The target was an MmcB family DNA repair protein from Romboutsia timonensis: MNKCFISDIEYSHNNYRFDVIGVNLEENKIIILETKVSLNDYKKDNKKDNYIECCNELYIITNDYSVKLESEKNRNITGIIYYDTLRNSINVYKNDITNNNVKLNKDEVVKKIYNKYWNKIHKI

The starting design was an 86-residue minibinder: NPSYSFKVGPSGFKSFLKEALENPEENEESVLAAAAVAVIFKKILKRKDDDDDDDDDDDEKEERKELRELAEAGIDFLEELALLAA

Structure prediction before any mutation:
């Protein structure tokens, strides 16, 4: 079992809540995914800068083409995961943008994820 | 042009996840795909649940069932990966 990636949904860290967090153990990087389903939702999110400092790579998940276009303009976003309803497909657009100054501790994130699943199995 | 893409139909997505479990060295793409499906379809389902369900026809009910199955498959995949990594 050479699993090099661990993830969680609705992860909380201090005052931040992330839709998805992942840790690539081999590349030693934190990935965050945030879902924005309308342009209003995207533009009103005042915490985007806080997400950027918490991860090496940030992706926006959307089914709204306007959100895809707007998020492509942001040079702090690594990629976009676009659900194309016409083709019924998930499309990932990734660039080379990374943040090398991450404020989250990778070992703490991994431990929190493992503890969550261990507690779930043991009904704690 | 996307860096990669995949179909979201029930058989296509479940086959993608099954192949990802058999090839653990390429986990990042499968994790991103599973998470995206789980999260976005849960949000679509939440919006549909806020509507008046008494007016839904059989096609709308079947669509919700398919979306729920896809979201659950994505969540189950992520949980299975987390357990294997432990």

The site was mostly a face of the target's β-sheet. The binder's first strand paired with the sheet's edge at target Ile90 and Val92, its second helix lay across target Val20, Leu33, Ile61 and Ile81, and its third helix reached target Ile9 and Tyr117. All structures and binding effects described here were computed, not measured.

Round 1 changed binder isoleucine 40 to valine and arginine 47 to asparagine. Ile40 had rested against target Ile61, Thr62, Asn63 and Tyr83, while Arg47 grazed target Val37. Predicted affinity decreased. Val40 kept only target Ile61 and Tyr83, and Asn47 had no lasting contact, so the shorter side chains probably left this patch underfilled.

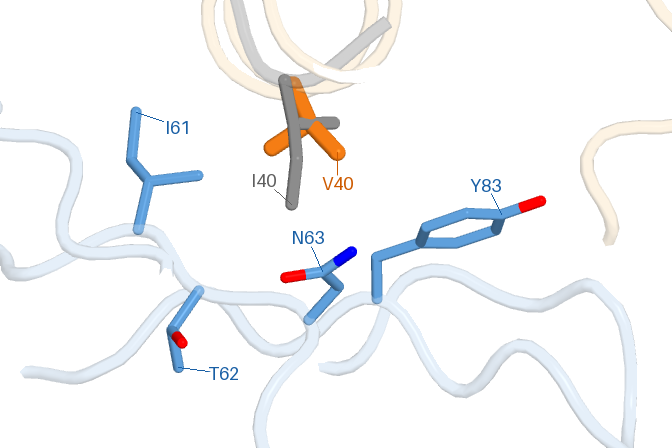
Isoleucine 40 to valine beside target Ile61, Thr62, Asn63 and Tyr83, with the old side chain gray, the new one orange and target residues blue. The close-ups each come from a single predicted structure, whose polar contacts are dashed; the description keeps to bonds found in a majority of the models.

Round 2 took leucine 83 to asparagine and alanine 86 to valine, where the binder had touched target Ile121 and Tyr114, respectively. The pair was predicted to be neutral and was not kept. Asn83 still met target Ile121 and Val86 lay against target Trp118, suggesting a tolerant end of the interface.

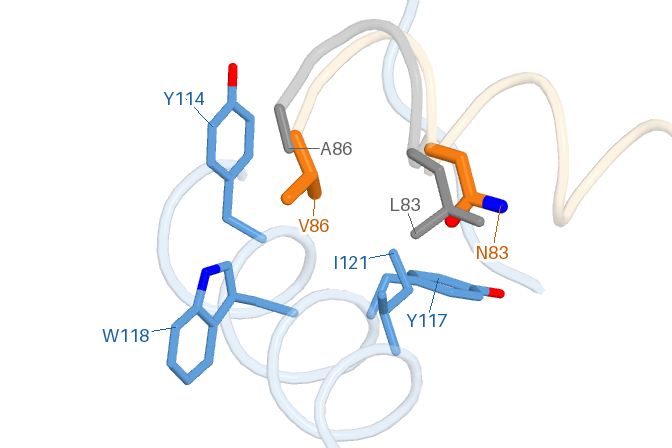
Leucine 83 to asparagine and alanine 86 to valine, with target Tyr114, Trp118 and Ile121.

Round 3 changed glutamate 25 to valine in a loop and alanine 35 to leucine in the second helix. Glu25 had lacked a regular partner, and Ala35 had touched target Val20. The variant was expected to be a stronger binder and became the working design. Val25 settled against target Lys3, Cys4, Asn24 and Glu26, while Leu35 spanned target Ser7 and Val20. Added packing may have helped, as may removing a negative charge near target Glu26.

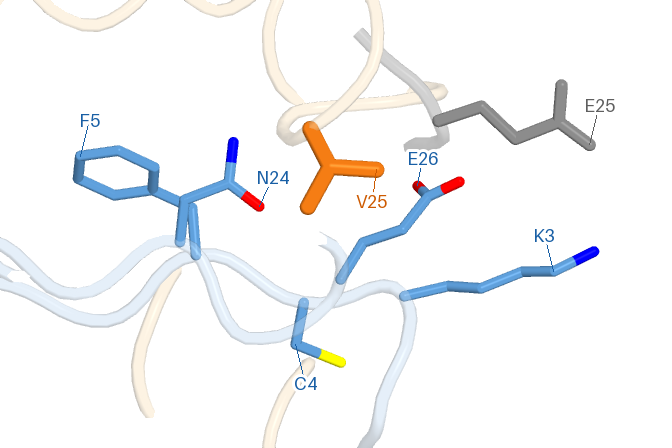
Glutamate 25 to valine near target Lys3, Cys4, Asn24 and Glu26, with the old binder overlaid on the new pose.

In round 4, the replacements were serine 3 to arginine and leucine 81 to valine. Ser3 had shared a backbone hydrogen bond with target Val92, and Leu81 had leaned on target Phe5. This was predicted to be deleterious. Arg3 kept the bond but sat near target Lys94, and Val81 only brushed target Phe5 and Ser7. Charge repulsion or lost packing could have been responsible.

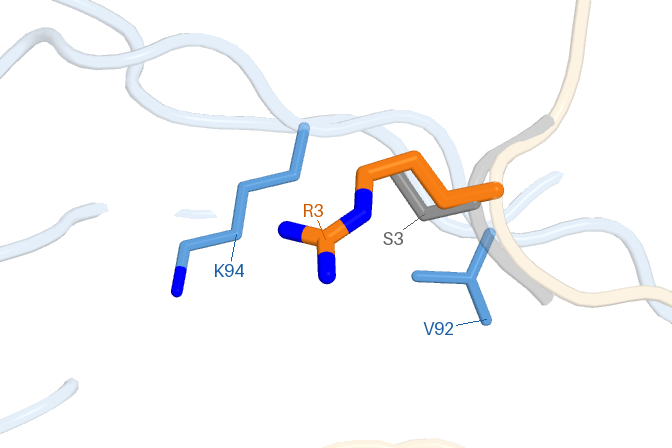
Serine 3 to arginine, with target Val92 and Lys94.

Round 5 changed glutamate 28 to aspartate and leucine 35 to isoleucine. Glu28 had formed salt bridges with target Lys29 and Lys94 and a hydrogen bond with target Asn24; Leu35 had covered target Ser7 and Val20. Predicted affinity decreased sharply, and the binder could not be placed reliably. Aspartate may have been too short for those partners, or β-branched isoleucine awkward in the helix.

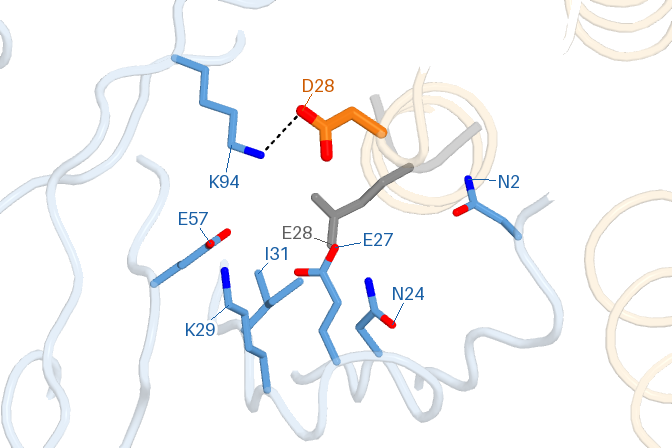
Glutamate 28 to aspartate among target Asn24, Lys29 and Lys94.

Round 6 took alanine 36 to isoleucine and leucine 78 to phenylalanine. Ala36 had faced target Ile61 and Ile81, and Leu78 had met target Ser7, Asp8, Ile9 and Tyr117. The result was expected to be a much weaker binder. Its position on the target was uncertain, perhaps because isoleucine needed more room than the sheet allowed.

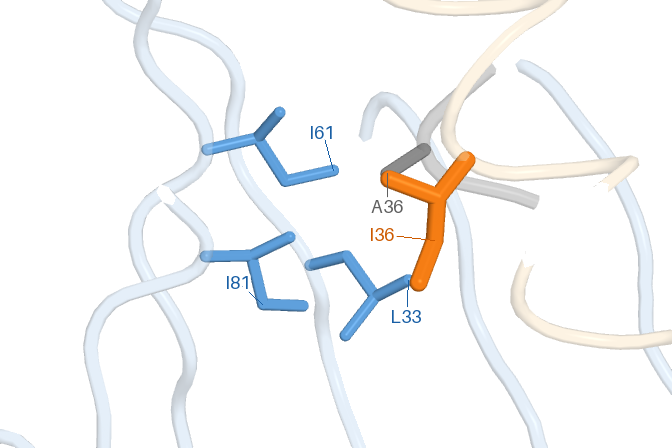
Alanine 36 to isoleucine, with target Leu33, Ile61 and Ile81.

Round 7 changed leucine 32 to phenylalanine and alanine 85 to arginine. Leu32 had nestled among target Ile31, Leu33 and Tyr59, and Ala85 had touched target Cys4. The pair was predicted to be strongly deleterious and gave no dependable complex. A rigid ring may have crowded the leucine's pocket, though the arginine could also have contributed.

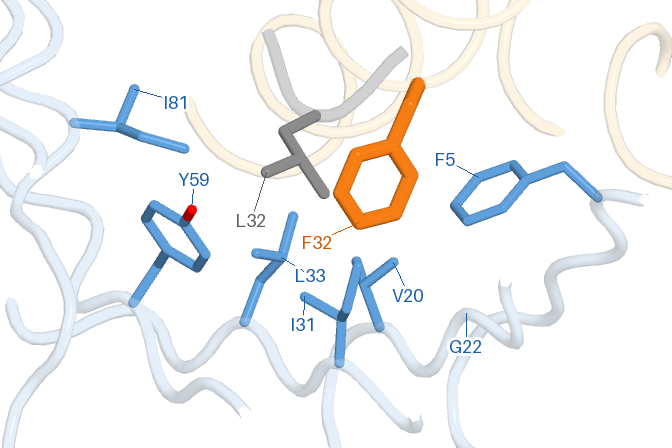
Leucine 32 to phenylalanine among target Ile31, Leu33 and Tyr59.

Round 8 changed asparagine 1 to phenylalanine and proline 24 to tryptophan, at loop positions that had only skimmed target Tyr93 and Phe5, respectively. Predicted affinity decreased greatly, with no trustworthy binding mode. Such faint contacts did not explain the loss, although proline might have shaped its loop.

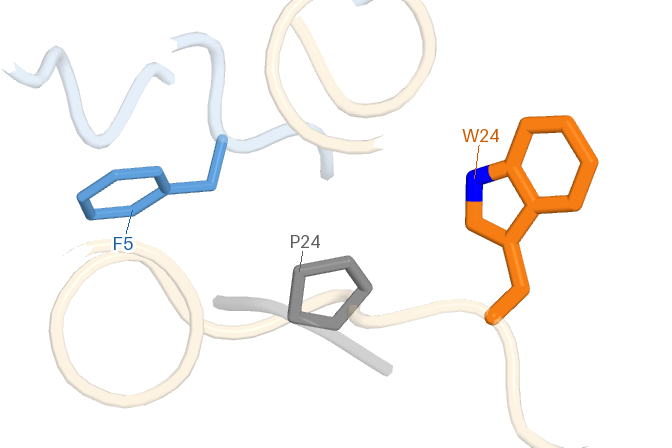
Proline 24 to tryptophan near target Phe5, with the variant overlaid on the earlier design's pose.

Round 9 combined leucine 32 to phenylalanine with leucine 35 to phenylalanine. Between them, these leucines had covered target Ser7, Val20, Ile31, Leu33 and Tyr59. A far weaker binder was expected, and its placement was unresolved. The second loss involving Phe32 supported the idea of limited space beneath the helix.

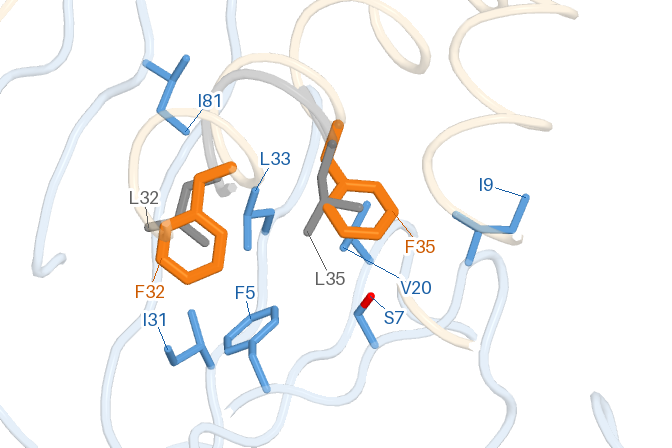
Leucines 32 and 35 to phenylalanine, with target Ser7, Val20, Ile31 and Leu33.

Round 10 took phenylalanine 6 to leucine and glutamate 29 to glutamine. Phe6 had paired through its backbone with target Ile90, and Glu29 had grazed target Val92 and Lys94. Predicted affinity was essentially unchanged, so the working design stood. Leu6 preserved the pairing, which apparently needed no aromatic ring, and Gln29 rested on target Val92.

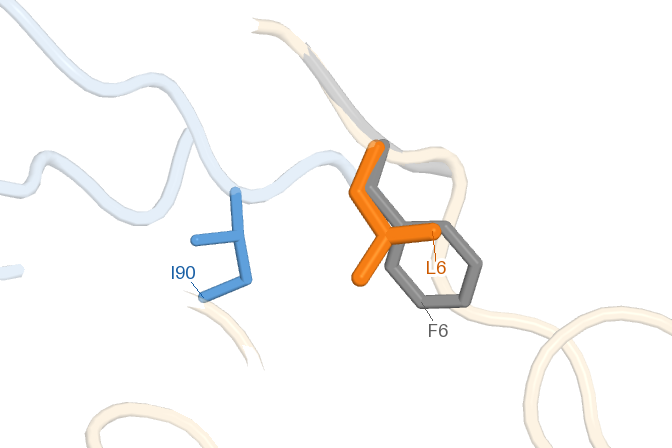
Phenylalanine 6 to leucine beside target Ile90.

Round 11 changed tyrosine 4 to phenylalanine and leucine 81 to asparagine. Tyr4 had held target Val92 through backbone pairing and packing, while Leu81 had contacted target Phe5. The combination was predicted to be highly deleterious. Phe4 retained both interactions, whereas Asn81 had no persistent contact, making the polar replacement the likelier cause.

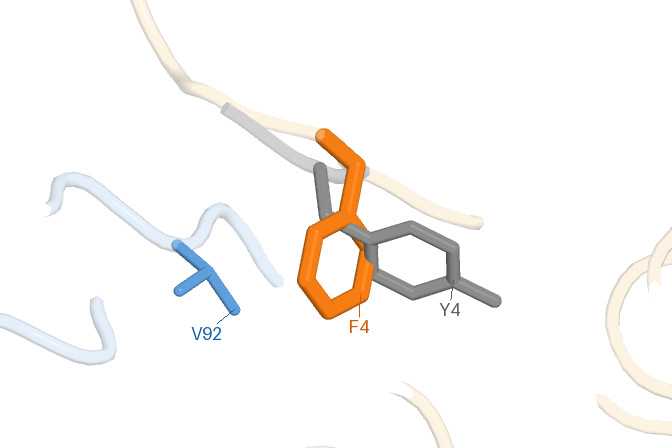
Tyrosine 4 to phenylalanine beside target Val92.

Round 12 changed leucine 32 to glutamine and isoleucine 40 to alanine. Leu32 had met target Ile31, Leu33 and Tyr59, and Ile40 had met target Ile61, Thr62 and Asn63. Predicted affinity decreased steeply, leaving no reliable arrangement. Both replacements removed hydrophobic surface that had probably anchored the helix.

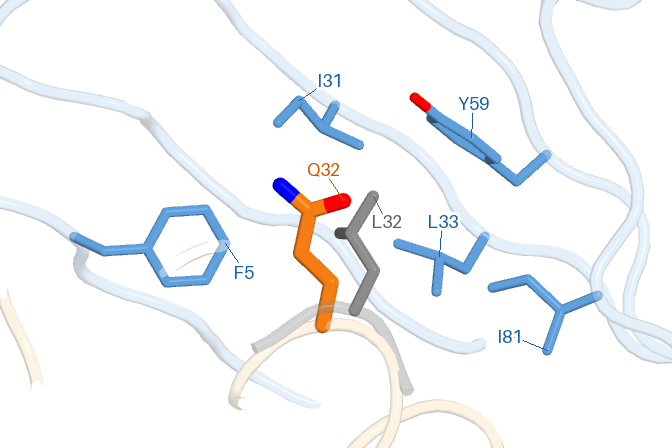
Leucine 32 to glutamine among target Ile31, Leu33 and Tyr59.

Round 13 took glutamate 28 to lysine and glutamate 29 to leucine. Glu28 had bridged to target Lys29 and Lys94 while lying near target Glu27 and Glu57; Glu29 had brushed target Val92 and Lys94. The variant was expected to be a much weaker binder, with no convincing docked position. Despite the nearby acids, reversing the charge plausibly turned the salt bridges into repulsion.

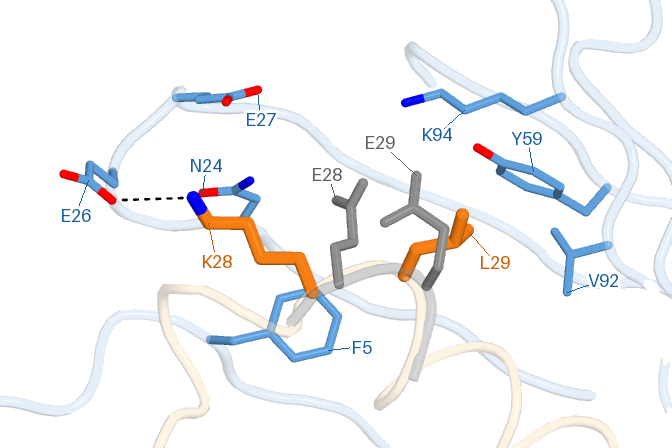
Glutamate 28 to lysine and glutamate 29 to leucine, with target Asn24, Glu27, Val92 and Lys94.

Round 14 changed leucine 35 to arginine and alanine 36 to aspartate. Leu35 had lain on target Ser7 and Val20, and Ala36 on target Ile61 and Ile81. This was predicted to be severely deleterious, and the complex was poorly defined. Burying charges against a largely nonpolar surface was probably too costly.

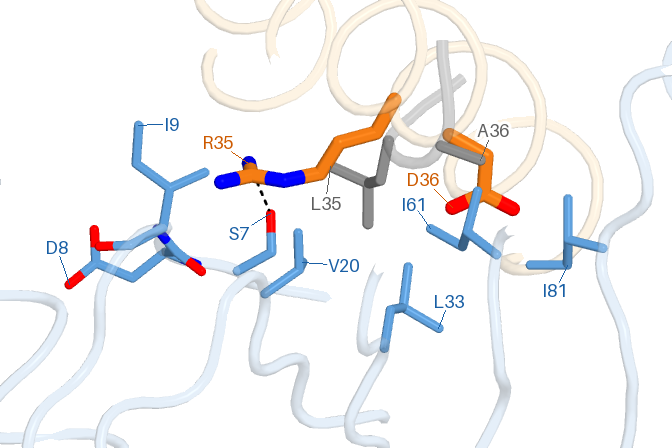
Leucine 35 to arginine and alanine 36 to aspartate, with target Ser7, Val20, Ile61 and Ile81.

Round 15 changed tyrosine 4 to leucine and leucine 78 to phenylalanine. Tyr4 had engaged target Val92, and Leu78 had touched target Ser7, Asp8, Ile9 and Tyr117. Predicted affinity increased, and both replacements entered the working design. Leu4 kept the backbone bond and packing, while Phe78 retained all but target Tyr117. No new partner explained the gain, although the ring may have covered the strand more fully. Phe78's acceptance here pointed to Ile36 as the problem in round 6.

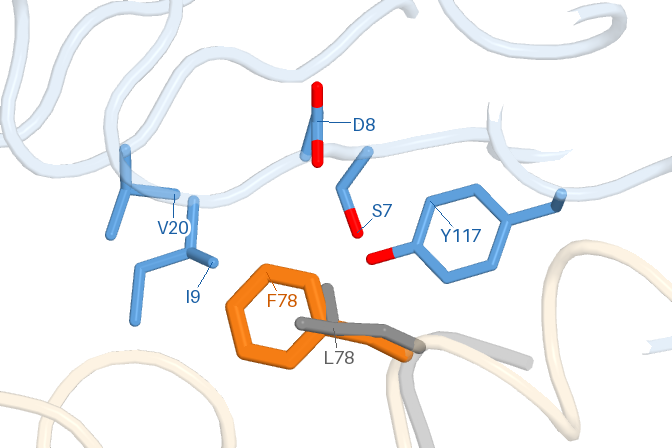
Leucine 78 to phenylalanine, with target Ser7, Asp8, Ile9 and Tyr117.

Round 16 took asparagine 1 to phenylalanine and leucine 81 to methionine. Asn1 had skimmed target Tyr93, and Leu81 by now only brushed target Phe5 and Ser7. A far weaker binder was expected. Phe1 still grazed target Tyr93, and Met81 only target Ser7, shifts too small to explain the loss. Either could have mattered, since Phe1 and other replacements of Leu81 had accompanied earlier losses.

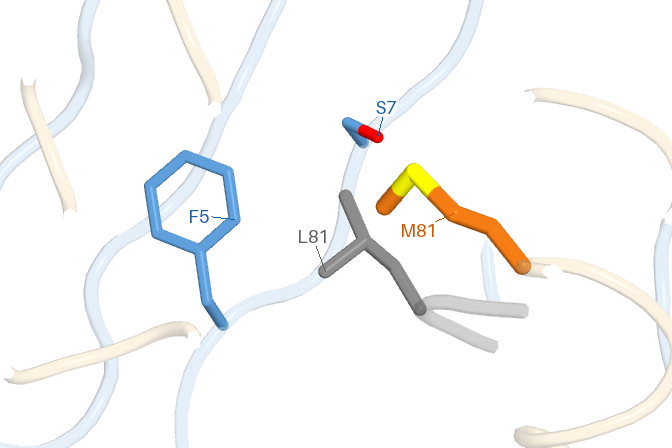
Leucine 81 to methionine near target Phe5 and Ser7.

Round 17 changed phenylalanine 6 to valine and isoleucine 44 to leucine. Phe6 had paired with and leaned on target Ile90, and Ile44 had touched target Tyr83. The pair was predicted to be beneficial and was carried forward. Val6 kept just the backbone bond, Leu44 added target Asn63, and binder Ile40 gained target Thr35 and Asn63. Valine's preference for strands or a closer fit of the helix could have accounted for this.

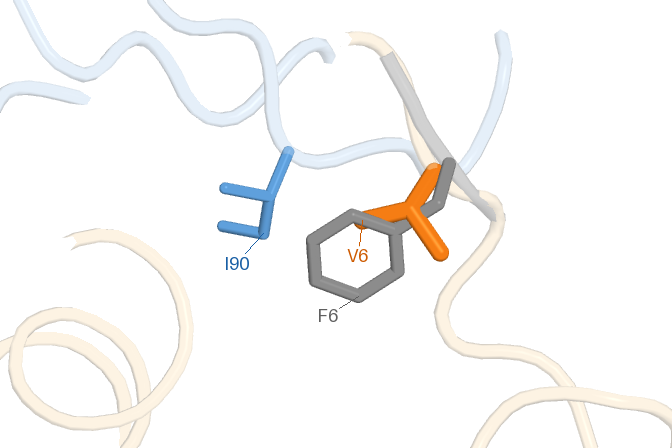
Phenylalanine 6 to valine beside target Ile90.

The best design overall carried Leu4, Val6, Val25, Leu35, Leu44 and Phe78, and was expected to be a much stronger binder than the start: NPSLSVKVGPSGFKSFLKEALENPVENEESVLAALAVAVIFKKLLKRKDDDDDDDDDDDEKEERKELRELAEAGIDFFEELALLAA

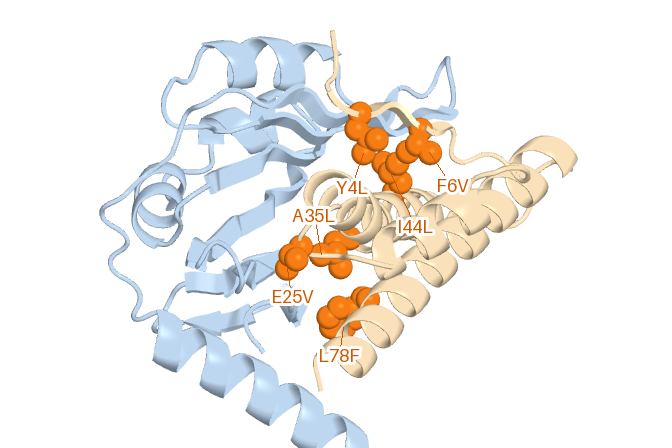
The whole final complex, with the target pale blue, the binder pale orange and side chains that differ from the start as orange spheres.

The predictions favored a binder whose second helix met the target's sheet with closely sized nonpolar side chains: leucine at 32, 35 and 44, alanine at 36 and isoleucine at 40. Around these, they favored valine at 25, glutamate at 28 within reach of target Asn24 and Lys29, phenylalanine at 78 and leucine at 81. Strand positions 4 and 6 supplied backbone hydrogen bonds and did well with aliphatic side chains. Because replacements came in pairs, each individual preference remained an inference. The predictions argued against aromatic or polar residues at 32 and 35, isoleucine at 35, bulk or charge at 36, shortening at 28 or 40, positive charge near the target's lysines, large aromatics at 1 and 24, and replacing Leu81.